# Mutations at the interface of a nanobody and a phage head-tail adaptor

A tryptophan on a β-strand was the most distinctive residue of the site studied on the target, a putative SPP1-family phage head-tail adaptor from Paracoccus. The binder was a 113-residue nanobody. All structures and binding outcomes described here were predicted by computer, and none was measured.

Target sequence: MDIGEFSKMAVFRSPVKGRNPDGQIITSMEDRFSVWCKYAPMRGGESVMQARVTAKSPASVTVFRTRDTDLITSEWDVVINGKIHQLKEDPRESEDRAKLDMLVEAVG

Starting nanobody: QVQLQESGGGLVQAGGSLRLSCAASGNTSSINADGWYRQAPGKEREFVAAISSSGSTNYADSVKGRFTISRDNAKNTVYLQMNSLKPEDTAVYYCASDGGLYWGQGTQVTVSS

Structure prediction before any mutation:
């Protein structure tokens, strides 16, 4: 088992409808499961002449493919290192078909 | 609101053992106590141990073989058994939940030589 690269806990959450105390329908995020992930921040690859402003912190997240992780969709989010990340797309199967890769972006 | 309460800290001689507990309460349908972190004076908070929803564990290299994390899902409580304690383990230990979104107040662990 190669757990050296998969060292960050990822808590995956799916949207659910609920009510606030005033009875209004709201959407909240519910923890579904946690797994170990490979977390790789993505650099913009920018120089001074090519500098651009970004408010986003994109990263690649890889998890092993399981019955649980197969449920993840782009509507879910994931908490890693105490920060909520939004999925930018549905997870993609890795080349070896044993893992899922997803592009995420830190919120705030 | 989520509340995390650590207990079990204290003063112990090097080579000794302590068991930390962390109980989570609040909206129980979304609360998952899952890990321990620590912060020594003048240092950044560092990862110690965490346990996934399937029970799989991971540890910082500095504590592997000496610390054991476990969880009682029925009580939403996470434990850290700390054996063979060293002065370098002296820190405030924090319980975390939901992948680090929520933190407890911390419990002091002091290991004297």
């Amino acid at each position: 088992m190669d757990i050296g690269e998969f060292s960050k806990m990822a808590v995956f959450r799916s949207p659910v409808k609920g009510r606030n105390p005033d009875g209004q329908i709201i959407t909240s995020m519910e923890d579904r499961f946690s797994v170990w992930c490979k977390y790789a921040p993505m650099r913009g690859g920018e120089s001074v002449m090519q500098a651009r402003v970004t408010a986003k912190s994109p990263a690649s997240v890889t998890v092993f493919r399981t019955r649980d992780t197969d449920l993840i969709t782009s509507e879910w989010d994931v908490v890693i290192n105490g920060k909520i990340h939004q999925l930018k797309e549905d997870p993609r199967e890795s080349e070896d078909r044993a893992k899922l890769d997803m592009l995420v972006e830190a919120v705030g | 609101q989520v509340q995390l309460q650590e207990s079990g800290g204290g003063l112990v001689q090097a080579g000794g053992s302590l068991r930390l507990s962390c109980a989570a309460s609040g909206n129980t349908s979304s609360i998952n106590a899952d890990g321990w972190y620590r912060q020594a004076p003048g240092k950044e908070r560092e990862f110690v141990a965490a346990i996934s929803s399937s029970g799989s564990t991971n540890y910082a290299d500095s504590v592997k073989g000496r610390f054991t994390i476990s969880r009682d899902n029925a009580k939403n409580t996470v434990y850290l058994q700390m054996n063979s304690l060293k002065p370098e383990d002296t820190a405030v230990y924090y319980c975390a939940s939901d992948g680090g979104l929520y933190w407890g107040q911390g419990t002091q662990v002091t290991v004297s030589s």

Residues were numbered sequentially along each chain, without an antibody numbering scheme. All mutations were in the binder, and each variant was made from and compared with the parent, the best design up to that point.

## CDR3 and the end of CDR2

The first variant carried Gly99Tyr + Leu101Ile in CDR3. Gly99 had formed a backbone-to-backbone hydrogen bond with target Gly82, and Leu101 had rested against target Val79 and Ile84. Introducing the pair greatly decreased predicted affinity. No reliable pose was obtained. Tyrosine may have crowded the close approach of the two backbones, but its effect could not be separated from that of isoleucine.

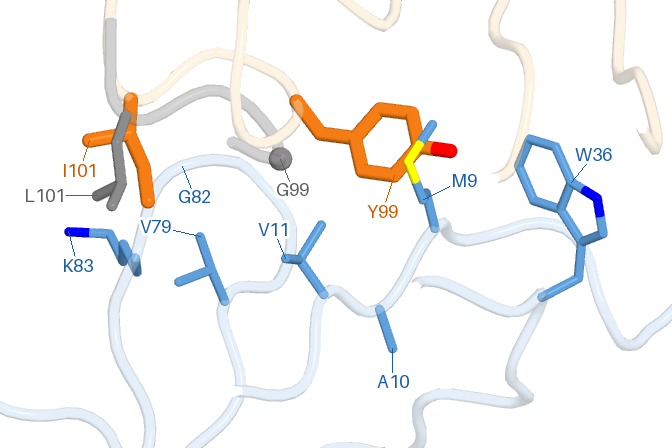
Gly99Tyr + Leu101Ile laid onto the parent's pose near target Val11, Val79 and Gly82, with old side chains gray, new ones orange and target residues blue. Only one of the repeated predictions is pictured each time, with dashes for its possible hydrogen bonds; the text counts only contacts that most of the models share.

Leu101Tyr changed only the leucine that lay against target Val79 and Ile84. When it was introduced, the modelled complex was much weaker. The binder could not be placed with confidence, suggesting that this aliphatic patch accommodated leucine more readily than a long, rigid aromatic side chain.

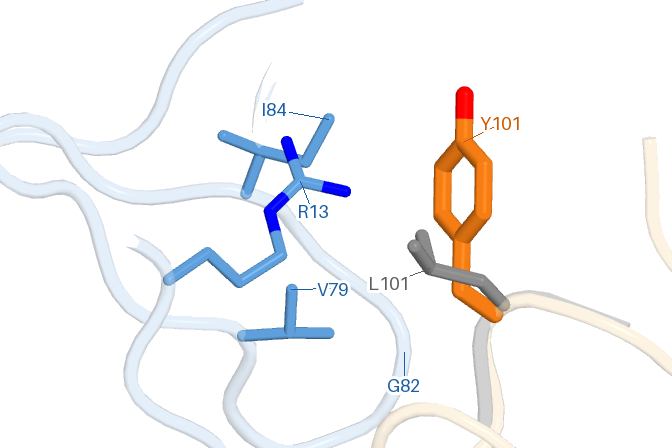
Leu101Tyr beside target Arg13, Val79, Gly82 and Ile84.

Asn58Tyr + Asp98Tyr altered both loops. In CDR2, Asn58 had hydrogen-bonded to the backbone of target Ser7 and leaned on target Trp36, while Asp98 in CDR3 had sat near the like charge of target Asp31. The resulting nanobody was predicted to be a far looser binder than the parent. It had no dependable pose, and the loss could not be assigned to either tyrosine.

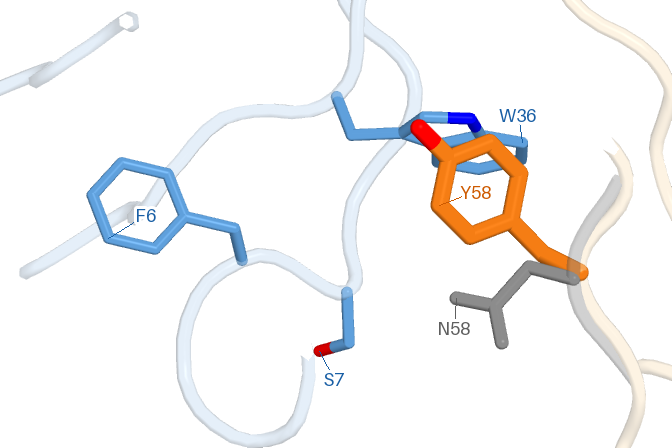
Asn58Tyr from the double variant, laid onto the parent's pose near target Phe6, Ser7 and Trp36.

Asn58Tyr alone replaced the amide that lay between target Ser7 and Trp36. In short, much worse binding was likely. The pose was again uncertain, so this mutation was sufficient to unsettle the model. A compact amide could probably reach the target backbone in a way that a phenol ring could not.

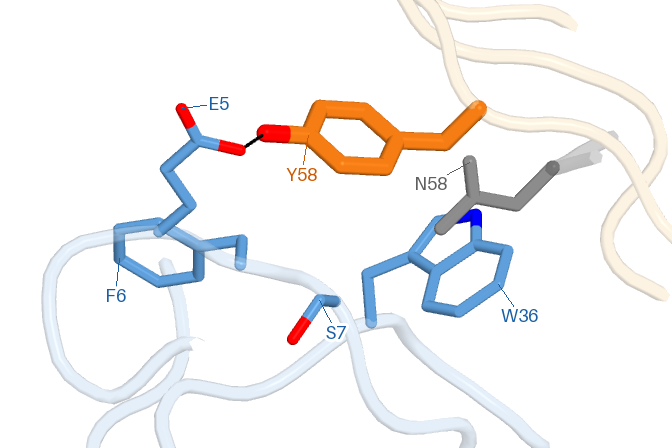
Asn58Tyr with target Glu5, Phe6, Ser7 and Trp36.

Thr57Ser + Gly99Asp changed a CDR2 threonine that grazed target Trp36 and the CDR3 glycine bonded to target Gly82. Introducing these mutations sharply lowered computed affinity. No convincing arrangement of the complex emerged. Aspartate may have added unwelcome bulk, along with negative charge near target Asp31, although a contribution from the serine was not excluded.

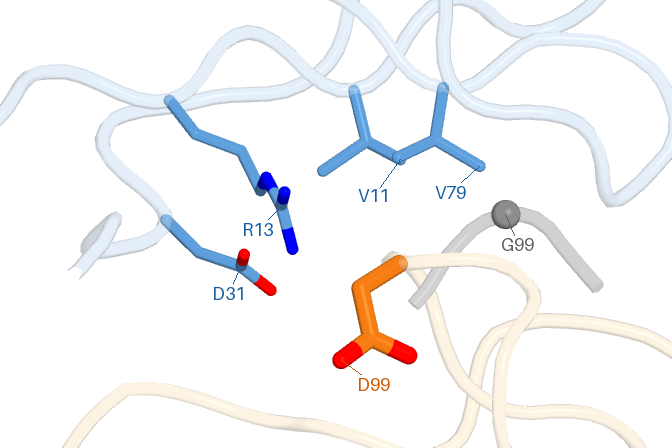
Gly99Asp superimposed on the parent's pose near target Val11, Arg13, Asp31 and Val79.

Asp98Gly removed the CDR3 carboxylate that had sat close to target Asp31. With this mutation, the predicted complex was tighter, and the variant became the parent. Gly98 made only glancing contact with target Val11, Asp31 and Val79. The gain therefore probably came from relief of charge repulsion, perhaps helped by the small size and flexibility of glycine.

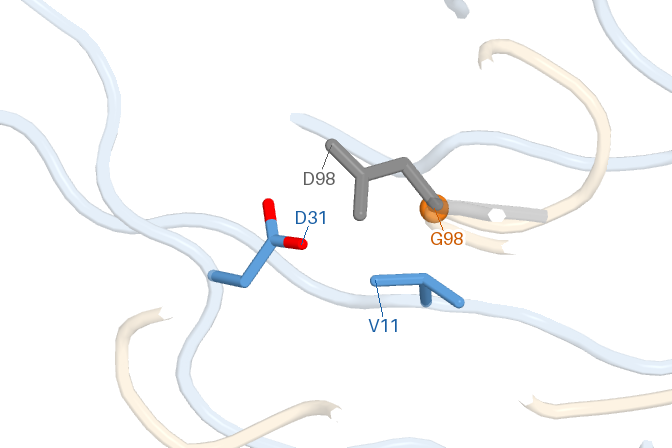
Asp98Gly next to target Val11 and Asp31.

## The Trp36 strand and its flanks

Thr57Lys put a long, positive side chain at the CDR2 position that skimmed target Trp36. The resulting nanobody was predicted to bind about as tightly as the parent and was not carried forward. Lys57 touched the tryptophan just as lightly, consistent with a position at the margin of the interface.

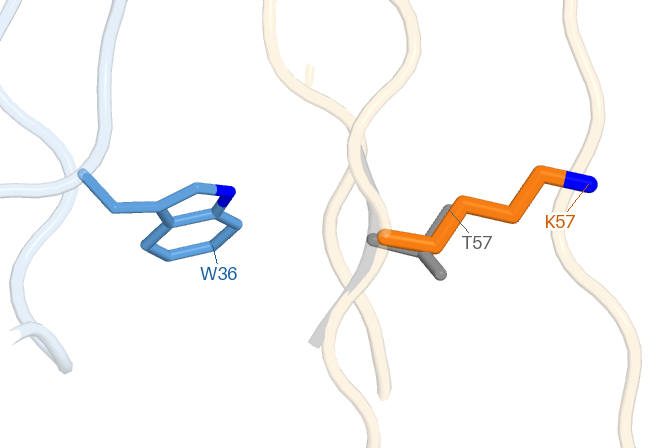
Thr57Lys beside target Trp36.

Ala50Glu + Gly99Leu enlarged two small residues: CDR2 Ala50, which had sat against target Trp36, and CDR3 Gly99, which had bonded to the backbone of target Gly82. The prediction, in brief, was much worse binding. The binder had no trustworthy placement. Either a carboxylate against the indole or crowding in CDR3 could have been responsible. Every replacement of Gly99 had fared badly, but always alongside another mutation.

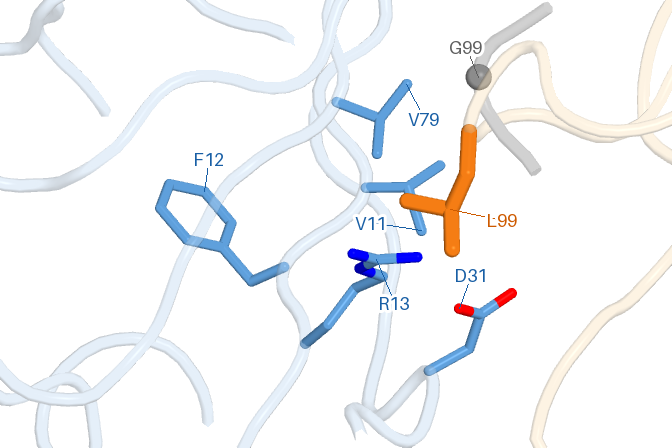
Gly99Leu laid onto the parent's pose among target Val11, Phe12, Arg13, Asp31 and Val79.

Ser52Phe replaced a CDR2 serine in light contact with target Met9, Ser34, Val35 and Trp36. Introducing it greatly decreased predicted affinity. The model settled on no clear pose. Although the surroundings were largely hydrophobic, the space against the strand was probably too shallow for a phenyl ring.

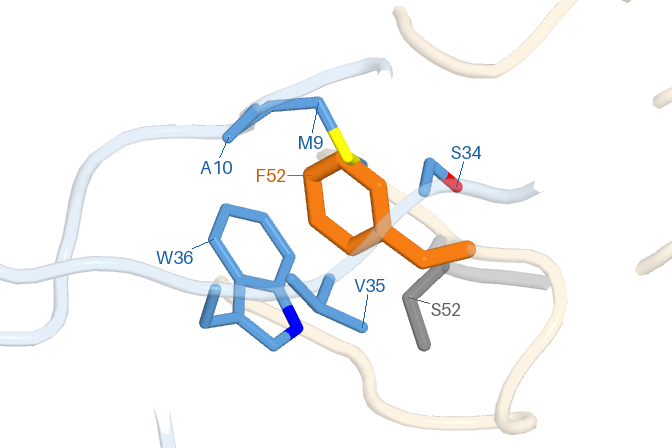
Ser52Phe overlaid on the parent's pose near target Met9, Ser34, Val35 and Trp36.

Ser30Thr added a methyl group to a CDR1 residue that hydrogen-bonded to the backbone of target Asp31. When it was introduced, the modelled complex was about as tight as before, and the parent was retained. Thr30 kept the bond and also pressed against Asp31, but the extra contact brought no evident benefit.

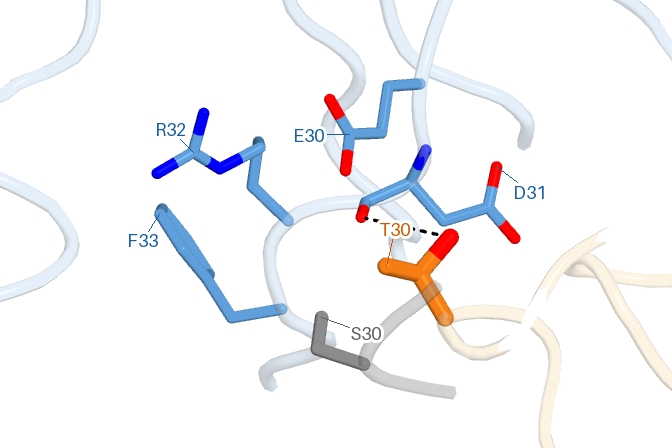
Ser30Thr alongside target Glu30, Asp31, Arg32 and Phe33.

Ser52Pro + Gly100Pro replaced the CDR2 serine that brushed target Met9 and the Trp36 strand, together with a CDR3 glycine that just reached target Gly82. This variant was computed to be a much looser binder than the parent. Its position on the target was unresolved. Proline restricts the backbone and removes an amide hydrogen, so either loop may have been distorted.

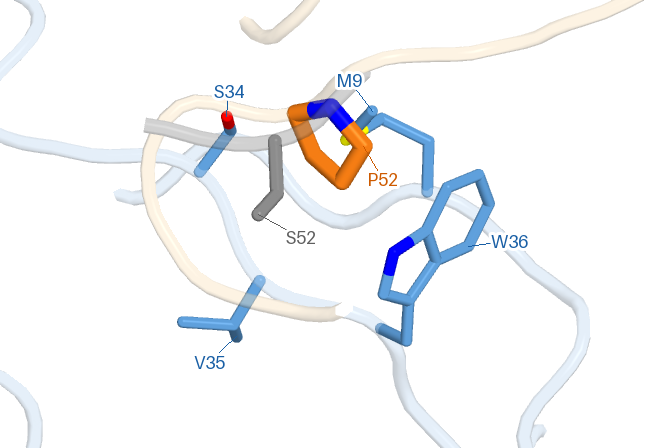
Ser52Pro laid onto the parent's pose beside target Met9, Ser34, Val35 and Trp36.

Leu101Asn exchanged the CDR3 leucine on target Val79 and Ile84 for a polar residue of similar size. Put briefly, far worse binding was expected. Asn101 only skirted target Arg13, Val79 and Gly82, and the close hydrophobic packing was gone. Together with Leu101Tyr, this suggested that the position needed both nonpolar character and a suitable shape.

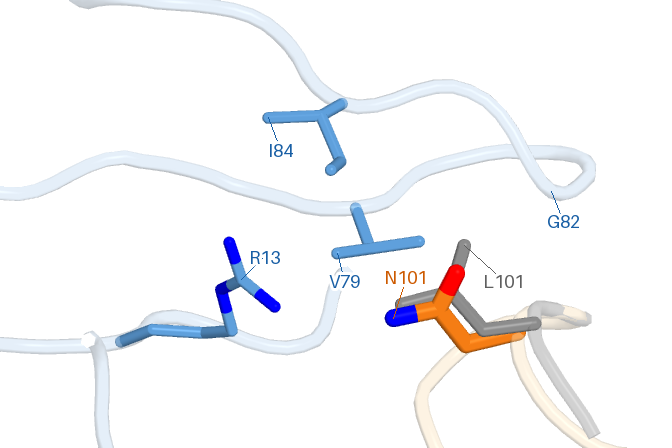
Leu101Asn near target Arg13, Val79, Gly82 and Ile84.

## CDR1 and CDR2 around target Met9

Asp34Glu + Ser52Asp lengthened the CDR1 acid that lay on target Met9 and placed another acid where CDR2 lightly met target Met9, Ser34, Val35 and Trp36. Introducing the pair increased predicted affinity, and this variant, which retained Gly98, became the parent. Glu34 stayed against Met9, while Asp52 fitted closely against Met9, Val35 and Trp36 and hydrogen-bonded to the Trp36 backbone. A short acceptor side chain plausibly suited the exposed backbone of this strand, although neither mutation was tested alone.

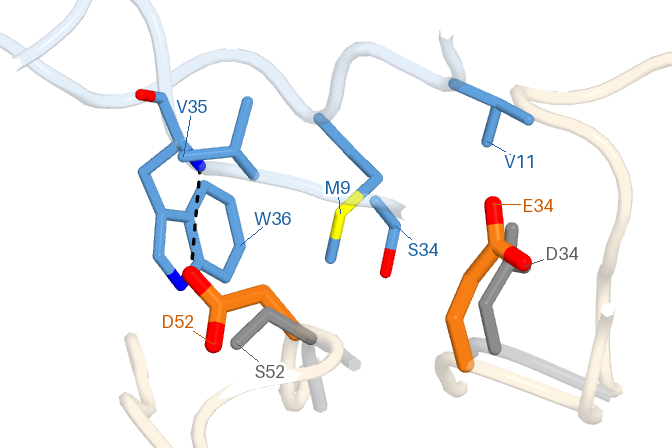
Asp34Glu + Ser52Asp with target Met9, Val11, Ser34, Val35 and Trp36.

Ser29Glu added an acid at a CDR1 position that had no persistent contact with the target. With it, the predicted complex was much weaker. Glu29 also made no lasting contact. Elsewhere, binder Glu34 gained a hydrogen bond to target Ser34, and binder Asp52 lost its packing against target Met9. These shifts hinted at an indirect effect but did not explain the size of the loss.

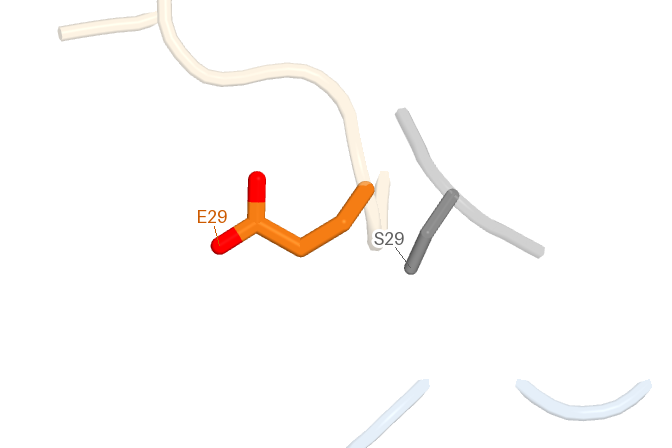
Ser29Glu, with no target residue close enough to be drawn.

Asp52Arg reversed the charge of the residue nestled against target Met9, Val35 and Trp36 and bonded to the Trp36 backbone. The resulting nanobody was predicted to bind far more loosely than the parent. No reliable pose was found. Arginine was probably too large, as phenylalanine had seemed to be, and its side chain could not accept the hydrogen bond.

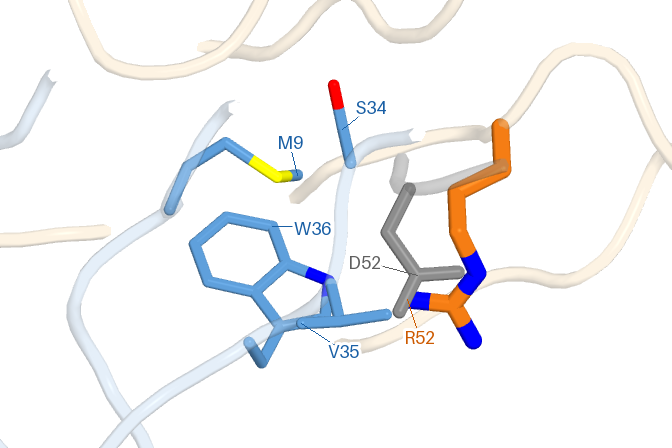
Asp52Arg beside target Met9, Ser34, Val35 and Trp36.

Ala50Pro + Ser56Ile changed two CDR2 neighbours of target Trp36, which Ala50 had contacted through packing and Ser56 through a hydrogen bond from its own backbone. In short, worse binding was likely. Pro50 kept the packing, and Ile56 kept the bond while adding contact with the tryptophan. The contacts thus did not account for the decline.

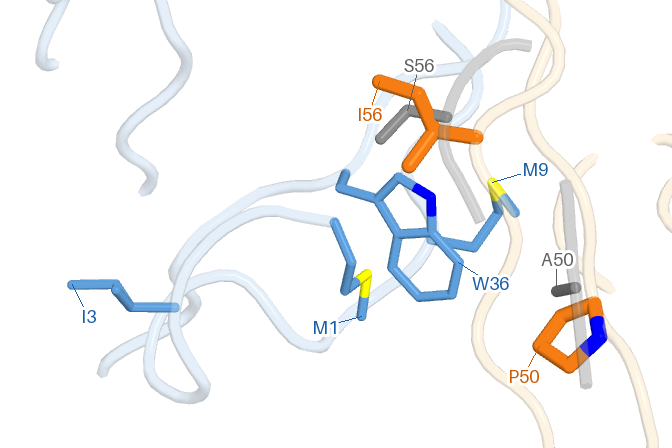
Ala50Pro + Ser56Ile with target Met1, Ile3, Met9 and Trp36.

## The target strand from Asp31 to Trp36

Ser30Thr was tested again in the newer parent, where Ser30 both bonded to the backbone of target Asp31 and lay against that residue. Introducing it left predicted affinity essentially unchanged, and serine was kept. This time Thr30 only grazed Asp31, which suggested that the hydrogen bond contributed little.

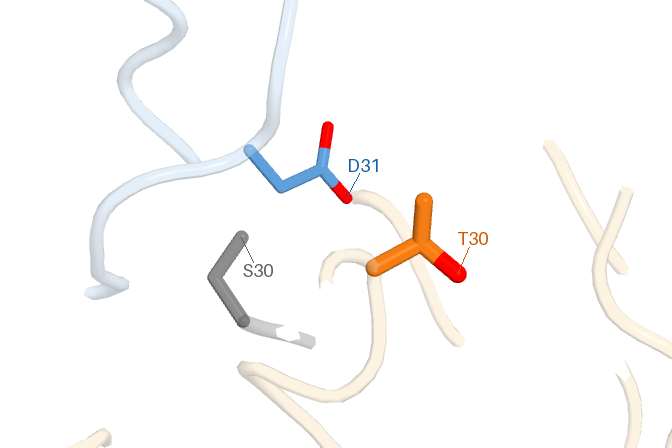
Ser30Thr near target Asp31, with the parent laid onto the variant's pose.

Gly98Tyr placed a ring at the CDR3 position that lightly touched target Val11, Asp31 and Val79. When it was introduced, the modelled complex was far weaker. The binder could not be positioned reliably. Tyrosine, like glycine, lacked the original negative charge, so small size or backbone freedom probably mattered here as well.

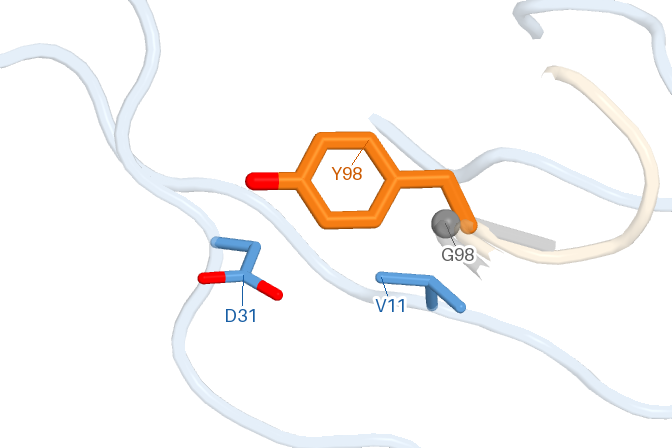
Gly98Tyr next to target Val11 and Asp31.

Glu34Thr + Asp52Val replaced two acids with β-branched residues. Glu34 had rested on target Met9, and Asp52 had contacted target Met9, Val35 and Trp36 while bonding to the Trp36 backbone. The variant was predicted to be a much looser binder than the parent. Thr34 scarcely reached Met9, and Val52 packed against Met9 and the strand without the hydrogen bond. Backbone-to-backbone bonds were lost between binder Ser53 and target Ser34 and between binder Gly99 and target Asn81, while binder Ser56 bonded to Trp36 through its side chain instead of its backbone. Packing apparently did not compensate for the disturbed polar network, though the two mutations were not separated.

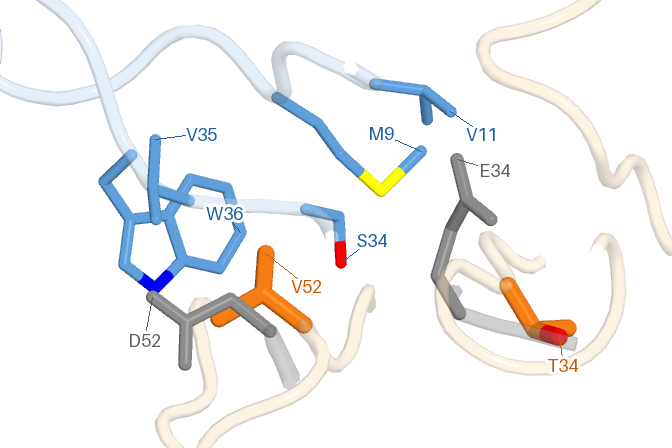
Glu34Thr + Asp52Val with target Met9, Val11, Ser34, Val35 and Trp36.

## The interface as a whole

The best design carried Asp34Glu + Ser52Asp + Asp98Gly. It was predicted to bind far better than the starting nanobody, and its interface was modelled with moderate confidence.

Final nanobody: QVQLQESGGGLVQAGGSLRLSCAASGNTSSINAEGWYRQAPGKEREFVAAIDSSGSTNYADSVKGRFTISRDNAKNTVYLQMNSLKPEDTAVYYCASGGGLYWGQGTQVTVSS

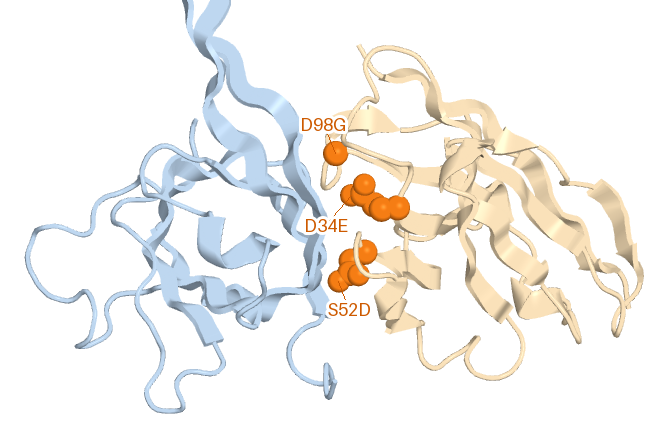
The whole final complex, with the target pale blue, the binder pale orange and the side chains that differ from the start shown as orange spheres.

The predictions favored a binder that surrounded target Trp36 with compact residues and hydrogen-bonded to the nearby backbone. Binder Ala50, Asp52, Asn58 and framework Phe47 lay against the tryptophan, and the backbone of Ser56 bonded to it. Short polar residues at binder positions 52, 53 and 58 engaged the backbone of target Trp36, Ser34 and Phe6, respectively. Around target Met9, the preferred combination was binder Glu34 with Asp52.

In CDR3, the predictions favored glycine at position 98 near target Asp31, retention of Gly99 against the backbone of target Asn81 and Gly82, and leucine at position 101 on target Val79. Binder positions 30 and 57 tolerated the single mutations tried without gaining from them. The features to avoid in the binder were an acid at 29 or 98, a large side chain at 52, tyrosine at 58, 98 or 101, and a polar replacement for Leu101.